# Reading a Nanobody Interface on an ApaG Domain

The surface covered here mixes acidic side chains with greasy and aromatic ones, spread over neighbouring strands and the loops beside them. It belongs to an ApaG domain-containing protein from Alphaproteobacteria, and the binder is a nanobody. Nothing in this document has been made or tested in a laboratory: the structures are computed, and so are all the effects on binding.

Target sequence: MYCNDDFATERDNGIVISVYNELLNEKAVGDEFCWGYYLRIENNSPDKISLLGRKISITDVKGRQVSVASEGFGGELPELEPGEVFEFEDYATSKASAVLCGSCKIANDRHEIKDIRLPVLSLIANDNGRVLN

Starting nanobody, the first parent sequence: DVQLVESGGGVVQPGGSLRLSCVASGYTSGLPGHGWYRQAPGKEREKVAHILRDGTTFYADSAKGRFTISRDESKNTVYLQMNSLRPEDTAAYYCRAISLSEPVVYWGQGTLVTVSS

Backbone model:
Amino acid sequence: MYCNDDFATERDNGIVISVYNELLNEKAVGDEFCWGYYLRIENNSPDKISLLGRKISITDVKGRQVSVASEGFGGELPELEPGEVFEFEDYATSKASAVLCGSCKIANDRHEIKDIRLPVLSLIANDNGRVLN
Amino acid sequence: DVQLVESGGGVVQPGGSLRLSCVASGYTSGLPGHGWYRQAPGKEREKVAHILRDGTTFYADSAKGRFTISRDESKNTVYLQMNSLRPEDTAAYYCRAISLSEPVVYWGQGTLVTVSS
């Protein structure tokens, strides 16, 4: 059985960003859950773009927030011609169920810089708080 | 069309070892979300191990110290080395990966592991 709520897509003027998230460990380790998140960025614009970096914000159910800005993607600054795709995997931690938000910073051939919103991801520990009667 | 095919299951005595393989076809780059799950009779499917493209690994508590996930990118294959097997490890073991382009979660058909004396 699939859970389609784990996939999300945002589109911005021919830039398509798809994400998937999942819990990577079964139990909190040191009061932290570890979440995988997987990005696919597709350039369906007529312009070549450069992927300059991303900013990720995680806000848990108690309102605790951590934000991280990263240059590039895994040590790379990918360049995407029209029709090209870039995929990236990373992980994030939180002390409880949370929401992941963020943006990807891109530049086009005319050196115009733009932030593309990432899809919002729900990081839900489905076994937390469930009480079997 | 992406297809995941597991192999390496069988019957083994407690304390024994098995190595499971999952070969991916129909996909030209490393698959994201690649990992192993298992389902024992009457239980829900549970994650056993996960490997990221950069080689970082994650394990369920029940598997830590006994199971090792690894990948051979040249063969599009992910392995699960299972050591010190116990009767409670008896389950169907499933390989799993995702495709963000469709999007979809792919499951293999499963390989049965039976641990009994």
């Amino acid at each position: 059985m699939y859970c389609n709520d784990d996939f999300a897509t945002e589109r911005d003027n021919g830039i398509v960003i798809s994400v998937y998230n999942e819990l990577l460990n079964e139990k909190a380790v040191g009061d932290e859950f570890c979440w995988g998140y997987y990005l696919r960025i597709e350039n369906n614009s007529p312009d070549k773009i450069s992927l300059l970096g991303r900013k990720i914000s995680i806000t848990d159910v108690k309102g605790r927030q951590v934000s991280v800005a990263s240059e590039g993607f895994g040590g790379e600054l990918p360049e995407l011609e029209p029709g090209e795709v870039f995929e990236f995997e990373d992980y994030a931690t939180s002390k409880a169920s949370a929401v992941l938000c963020g943006s990807c910073k891109i530049a086009n051939d005319r050196h115009e810089i733009k932030d593309i919103r990432l899809p919002v991801l729900s990081l839900i520990a489905n076994d937390n708080g469930r009480v079997l009667n | 069309d992406v297809q995941l095919v597991e192999s390496g299951g069988g019957v083994v005595q407690p304390g024994g070892s098995l190595r499971l393989s999952c070969v991916a076809s129909g996909y030209t780059s490393g698959l994201p979300g690649h990992g192993w799950y298992r389902q024992a009779p009457g239980k829900e499917r549970e994650k056993v191990a996960h490997i990221l493209r950069d080689g970082t690994t994650f394990y369920a508590d029940s598997a830590k110290g006994r199971f090792t996930i690894s990948r051979d990118e040249s063969k599009n294959t992910v392995y699960l080395q299972m050591n010190s097997l116990r009767p409670e490890d008896t389950a169907a073991y499933y390989c799993r990966a995702i495709s963000l382009s469709e999007p979809v979660v792919y499951w293999g058909q499963g390989t049965l592991v039976t641990v009994s004396s």

Residues are numbered sequentially along each chain. On the target, Glu22, Glu87 and Glu89 supply negative charge, while Phe7, Tyr20, Leu24, Tyr38 and Tyr91 offer nonpolar or aromatic surface. The binder meets them with all three CDRs and a few framework residues.

## The acidic strand under CDR1 and CDR2

Binder residue 33 sits in CDR1. What does the mutant G33K, which swaps glycine for a long, positively charged side chain, do to binding?

Prediction: G33K is predicted to be strongly damaging, and the parent sequence stands. Gly33 makes a backbone hydrogen bond to the target's Glu89. With lysine the model finds no placement it can trust, so no new contacts can be read. Probably the added bulk is poorly accommodated, even with an acid nearby.

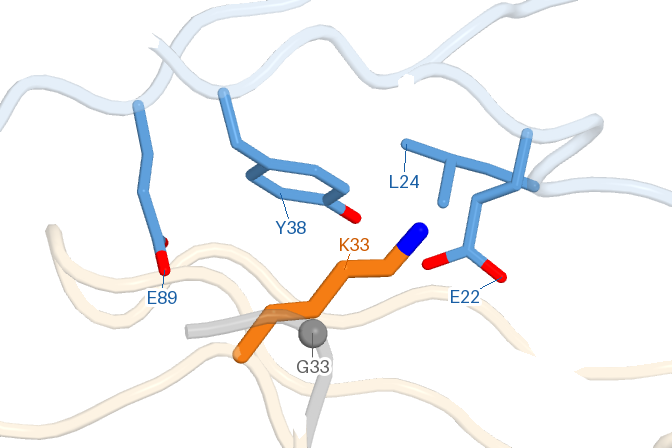
G33K laid onto the earlier design's pose, old residue gray, new one orange, and target residues Glu22, Leu24, Tyr38 and Glu89 blue. In every panel, a dashed line is a polar contact in that particular model; the text counts only contacts that most of the models share.

Arg53 lies in CDR2. How does R53D, which reverses its charge, compare with the parent sequence?

Prediction: binding is expected to be far weaker, and R53D is dropped. Arg53 forms salt bridges with the target's Glu87 and Glu89, packs against Glu89 and also bonds to it through its backbone. The aspartate mutant has no reliable modelled pose. A likely reason is repulsion, since the substitution sets an acid before two acids.

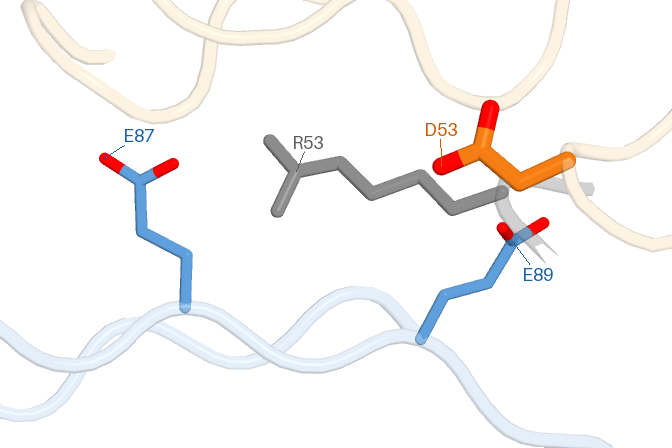
R53D beside target residues Glu87 and Glu89.

## Nonpolar and charged spots under CDR2 and CDR3

In CDR3, I98R replaces a nonpolar side chain with a charged one. Is that tolerated?

Prediction: no, it is predicted to be damaging, and Ile98 stays. Ile98 packs on the target's Tyr20 and Tyr38, whereas the arginine version gives no dependable pose. Placing a charge where a nonpolar side chain was packed is a plausible cause.

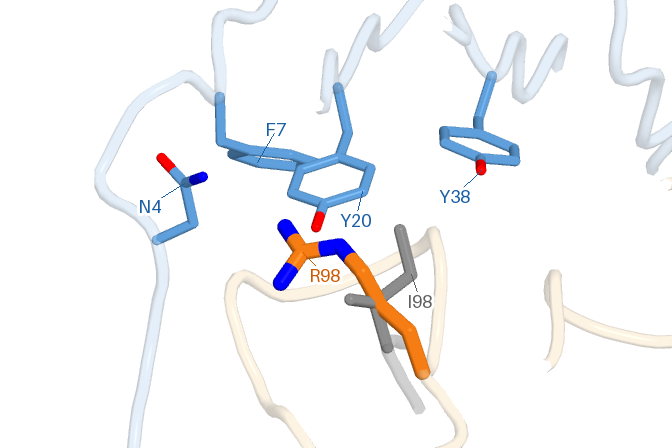
I98R with target residues Asn4, Phe7, Tyr20 and Tyr38.

Phe58 is a CDR2 residue. Does F58L, still nonpolar but smaller and no longer aromatic, hold its own?

Prediction: the mutant is predicted to bind far more weakly, so the parent sequence is unchanged. Phe58 packs on the target's Leu24, Cys34 and Tyr91. For leucine the model offers no trustworthy arrangement. The loss of the broad aromatic ring may be what matters.

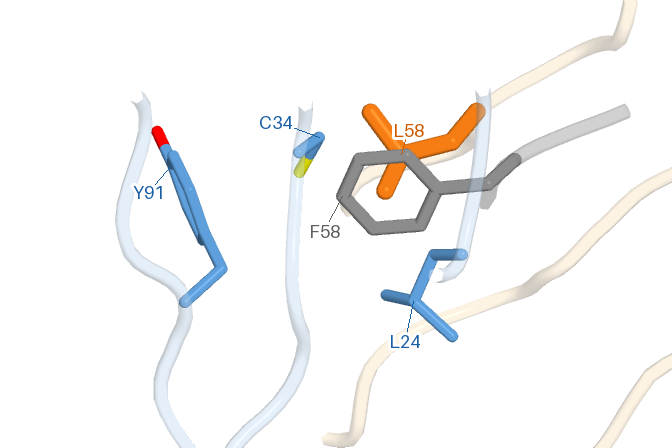
F58L with target residues Leu24, Cys34 and Tyr91.

Arg96 is in CDR3. What follows from R96Y, which trades positive charge for a neutral aromatic ring?

Prediction: a strongly damaging effect is predicted, and Arg96 is kept. It forms a salt bridge with the target's Glu22, and it packs on and hydrogen-bonds to Tyr20. No confident position emerges for the tyrosine mutant. Tyrosine cannot replace the salt bridge, which probably contributes to the loss.

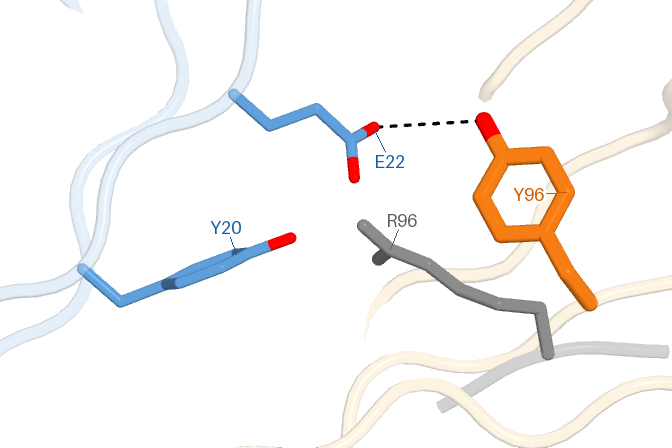
R96Y with target residues Tyr20 and Glu22.

## CDR1 beside Glu87 and Glu89

P32Y puts a large aromatic side chain with a hydroxyl group in place of a compact proline. Does CDR1 gain or lose by it?

Prediction: predicted binding is stronger, and P32Y is carried into the parent sequence. Pro32 packs on the target's Tyr38 and Glu89; Tyr32 keeps both contacts, adds packing on Glu87 and hydrogen-bonds to it. Elsewhere, Arg53 loses its salt bridge with Glu87, and Leu100 exchanges Phe7 and Tyr20 for Glu87. The larger, partly polar side chain plausibly outweighs those losses.

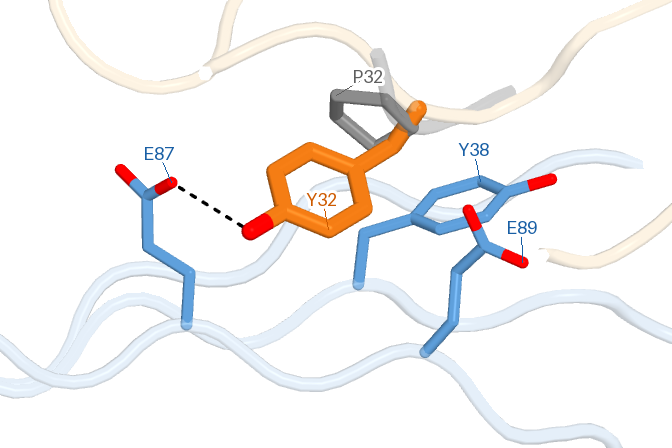
P32Y with target residues Tyr38, Glu87 and Glu89.

With Tyr32 in place, residue 33 is changed again, this time by G33L. How does a nonpolar side chain fare?

Prediction: G33L is predicted to be strongly damaging and is not kept. The backbone bond from Gly33 to the target's Glu89 disappears, and Leu33 has no lasting contact of its own. The whole pose shifts: Phe58 leaves Tyr91 and Leu100 leaves Arg40, while Tyr37 gains a hydrogen bond to Glu22. As with lysine, the bulk of a side chain is the likely problem.

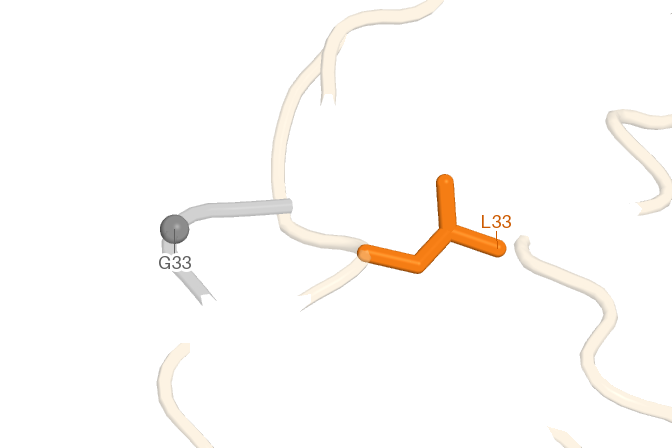
G33L, with the old binder laid onto the new pose; no target residue is close enough to be drawn.

## CDR3 over Tyr20 and its neighbours

R96Y returns, now in the parent sequence that carries Tyr32. Does the new background rescue it?

Prediction: the substitution is again predicted to be damaging, though by less than before, and Arg96 remains. This time the pose is readable. Tyr96 packs on the target's Glu22 and hydrogen-bonds to it, but the salt bridge from Arg96 and its bond to Tyr20 are gone. Lys47 also loses its salt bridge with Glu22, and His50 its bond to Tyr38. A neutral side chain seems a weaker partner for this acid.

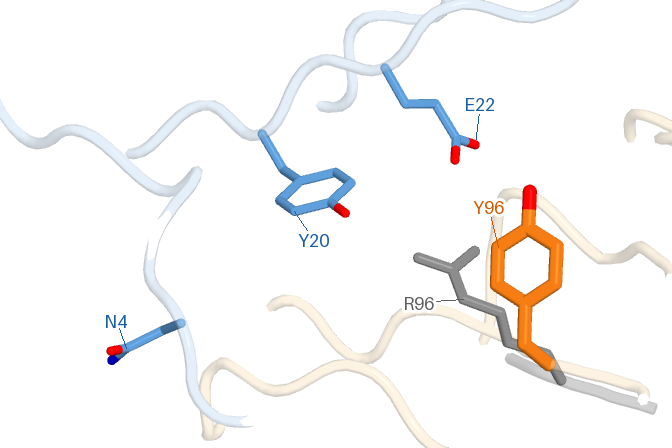
R96Y with target residues Asn4, Tyr20 and Glu22.

L100M exchanges one nonpolar CDR3 side chain for another, more flexible one. Is there a difference?

Prediction: hardly any; L100M is predicted to be tolerated, with binding about equal, and Leu100 is retained. Leucine packs on the target's Tyr38, Arg40 and Glu87. Methionine keeps the first two, gives up Glu87, and reaches Phe7, Ser18, Val19 and Tyr20. The similar nonpolar character of the two side chains may explain the even result, although the longer contact list brings no predicted benefit.

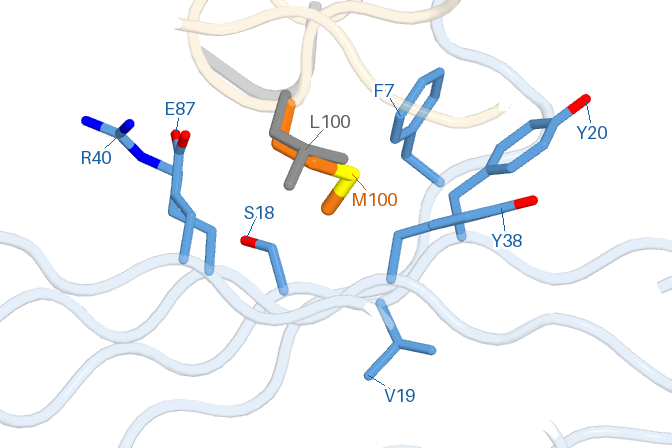
L100M with target residues Phe7, Ser18, Val19, Tyr20, Tyr38, Arg40 and Glu87.

## CDR1 and CDR2 revisited

What if Tyr32 becomes arginine, as in Y32R, facing the same acidic residues?

Prediction: predicted binding is much weaker, and Tyr32 stays. Arg32 does form a salt bridge with the target's Glu87 and still packs on Tyr38, but it no longer packs on Glu89, and Gly33 loses its backbone bond there. Charge alone apparently does not make up for the aromatic ring and the disturbed neighbour.

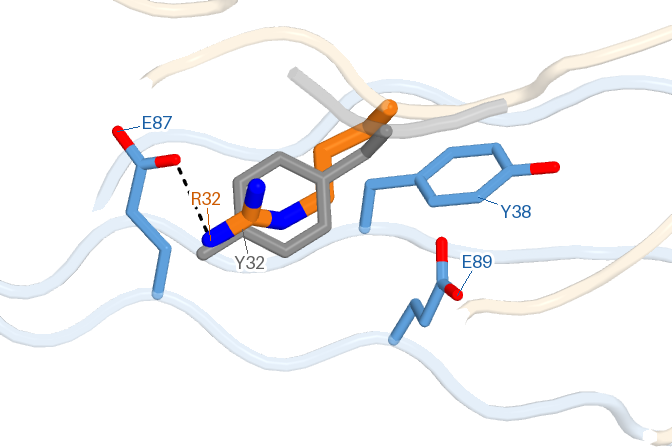
Y32R with target residues Tyr38, Glu87 and Glu89.

At CDR2, F58D swaps the aromatic ring for a small acid. What is the effect?

Prediction: a strongly damaging one is predicted, and Phe58 is kept. Its packing on the target's Leu24, Cys34 and Tyr91 has no visible successor, because the mutant lacks a reliable pose. An acid offers neither the ring nor the nonpolar surface.

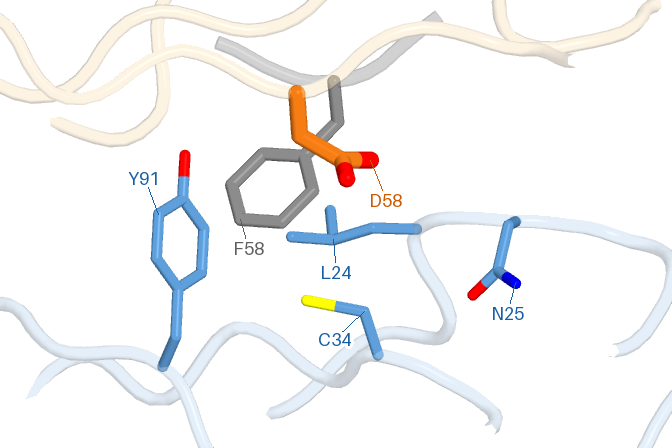
F58D with target residues Leu24, Asn25, Cys34 and Tyr91.

F58L is also tried in the parent sequence with Tyr32. Does leucine do better here?

Prediction: it does not; the substitution is still predicted to be strongly damaging and is set aside. The pose can now be read: Leu58 keeps the target's Leu24 but loses Cys34 and Tyr91. Gly33 also loses its backbone bond to Glu89, though Arg53 gains packing there. The smaller side chain likely covers too little of this patch.

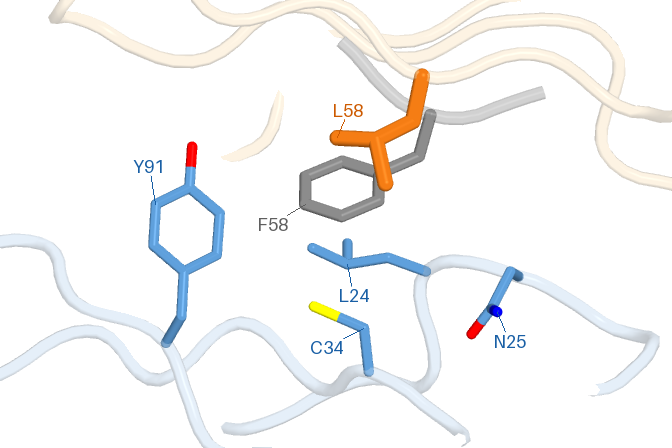
F58L with target residues Leu24, Asn25, Cys34 and Tyr91.

Would arginine at position 33, in G33R, suit the acidic surroundings?

Prediction: G33R is predicted to be strongly damaging, so glycine remains. The known contact is the backbone bond to the target's Glu89; the arginine mutant yields no pose firm enough to interpret. Bulk again fits as the cause.

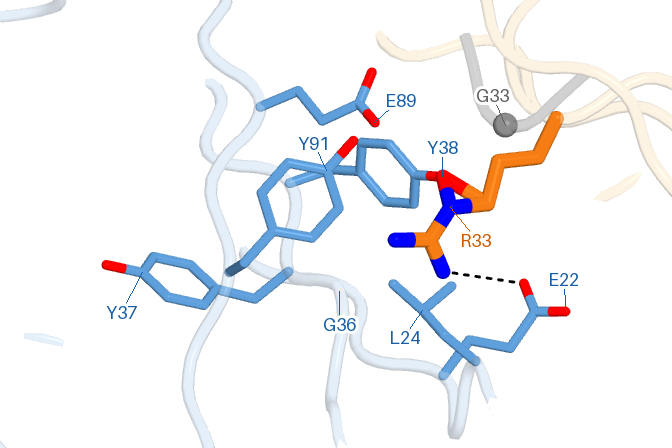
G33R with target residues including Glu22, Leu24, Tyr38, Glu89 and Tyr91.

And G33K, repeated now that Tyr32 is present?

Prediction: binding is once more expected to be far weaker, and the parent sequence is unchanged. The model cannot place this mutant with confidence either. Across lysine, leucine and arginine, the shared feature is a sizeable side chain where glycine has none.

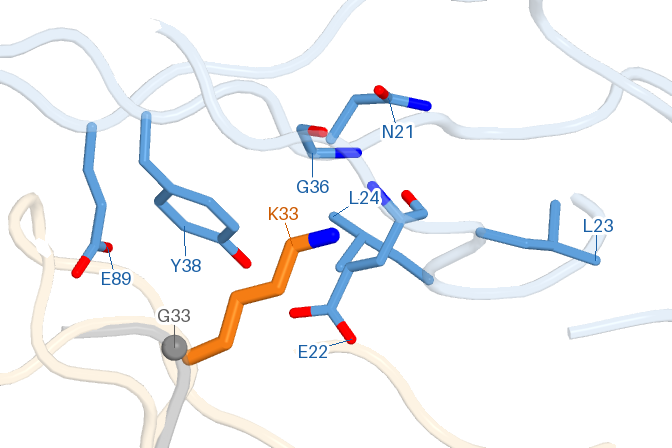
G33K laid onto the earlier design's pose, with target residues including Glu22, Leu24, Tyr38 and Glu89.

## The outer parts of CDR2 and CDR3

L52M places a more flexible nonpolar side chain in CDR2. Is it an even trade?

Prediction: it is predicted to be advantageous, and L52M joins the parent sequence. Leu52 packs on the target's Glu89 and Tyr91; Met52 keeps both and adds Asp90. Tyr37 gains a bond to Glu22, and Leu100 gains packing on Phe7 and a backbone bond to Arg40. Against that, Lys47 loses a bond to the backbone of Leu23, and Arg96 its bond to Tyr20. Methionine's longer reach may help.

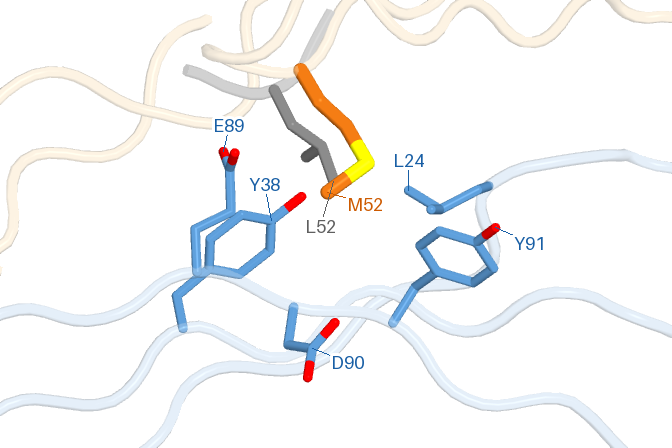
L52M with target residues Leu24, Tyr38, Glu89, Asp90 and Tyr91.

In CDR3, P103L replaces a rigid proline with a freer nonpolar side chain. What happens?

Prediction: predicted binding is stronger, and P103L is carried forward. Leu103 keeps proline's packing on the target's Phe7 and Arg40 and adds Ser18. Yet Val104 loses Asn4, while Val105 and Trp107 lose backbone bonds to Cys3 and Met1. The added nonpolar contact may help, but the contacts alone do not clearly explain the gain.

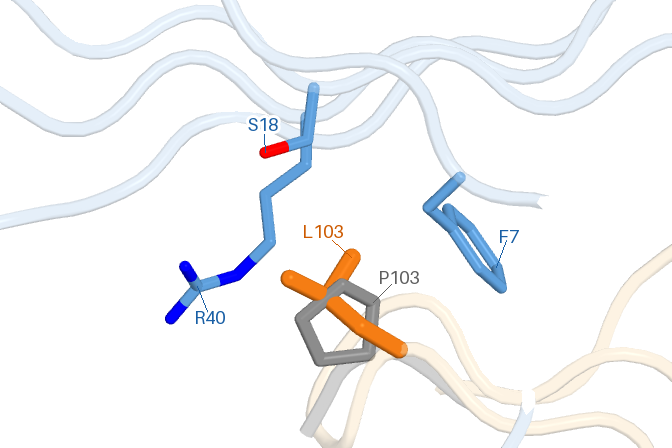
P103L with target residues Phe7, Ser18 and Arg40.

D54K reverses a charge in CDR2. Does it matter?

Prediction: very little; D54K is predicted to be tolerated, with no real change, and Asp54 stays. Asp54 has no steady contact with the target, and Lys54 only grazes Glu89. Such a marginal contact probably adds little.

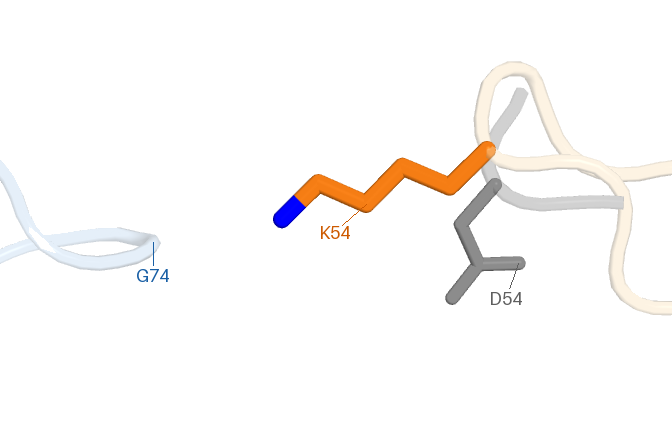
D54K, with target residue Gly74 drawn.

## The final design

The best design is the starting sequence with P32Y/L52M/P103L, predicted to bind far more strongly than the start.

Final nanobody: DVQLVESGGGVVQPGGSLRLSCVASGYTSGLYGHGWYRQAPGKEREKVAHIMRDGTTFYADSAKGRFTISRDESKNTVYLQMNSLRPEDTAAYYCRAISLSELVVYWGQGTLVTVSS

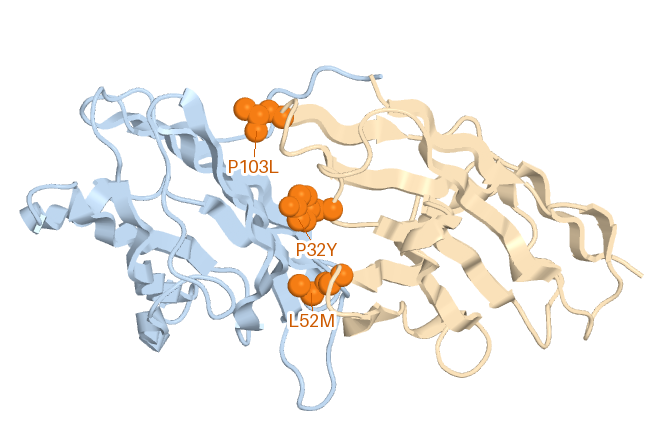
The whole final complex, target pale blue and binder pale orange, with side chains that differ from the start as orange spheres.

## What this target wants from a binder

In CDR1, the predictions favor tyrosine at 32, where an aromatic ring and a polar group meet Tyr38, Glu87 and Glu89; proline and arginine both rank lower. They favor glycine at 33, since every larger side chain tried there is predicted to be damaging, charged or not.

In CDR2, they favor phenylalanine at 58 over leucine or aspartate, and methionine over leucine at 52. Arginine at 53 is preferred to aspartate, the only alternative tried. Position 54 looks permissive, on the evidence of one substitution.

In CDR3, positively charged Arg96 suits Glu22 better than tyrosine does. Nonpolar side chains are favored at 98 and 103, with leucine ahead of proline at 103, and leucine and methionine are about equal at 100. Lys47, in the framework, also pairs with Glu22 but is never varied, so its importance remains open.

What to avoid, on these predictions, is an acid facing Glu87 and Glu89, a charge in place of Ile98 or Phe58, and the assumption that any positive charge near an acid will help: at 32 and 33 it does not.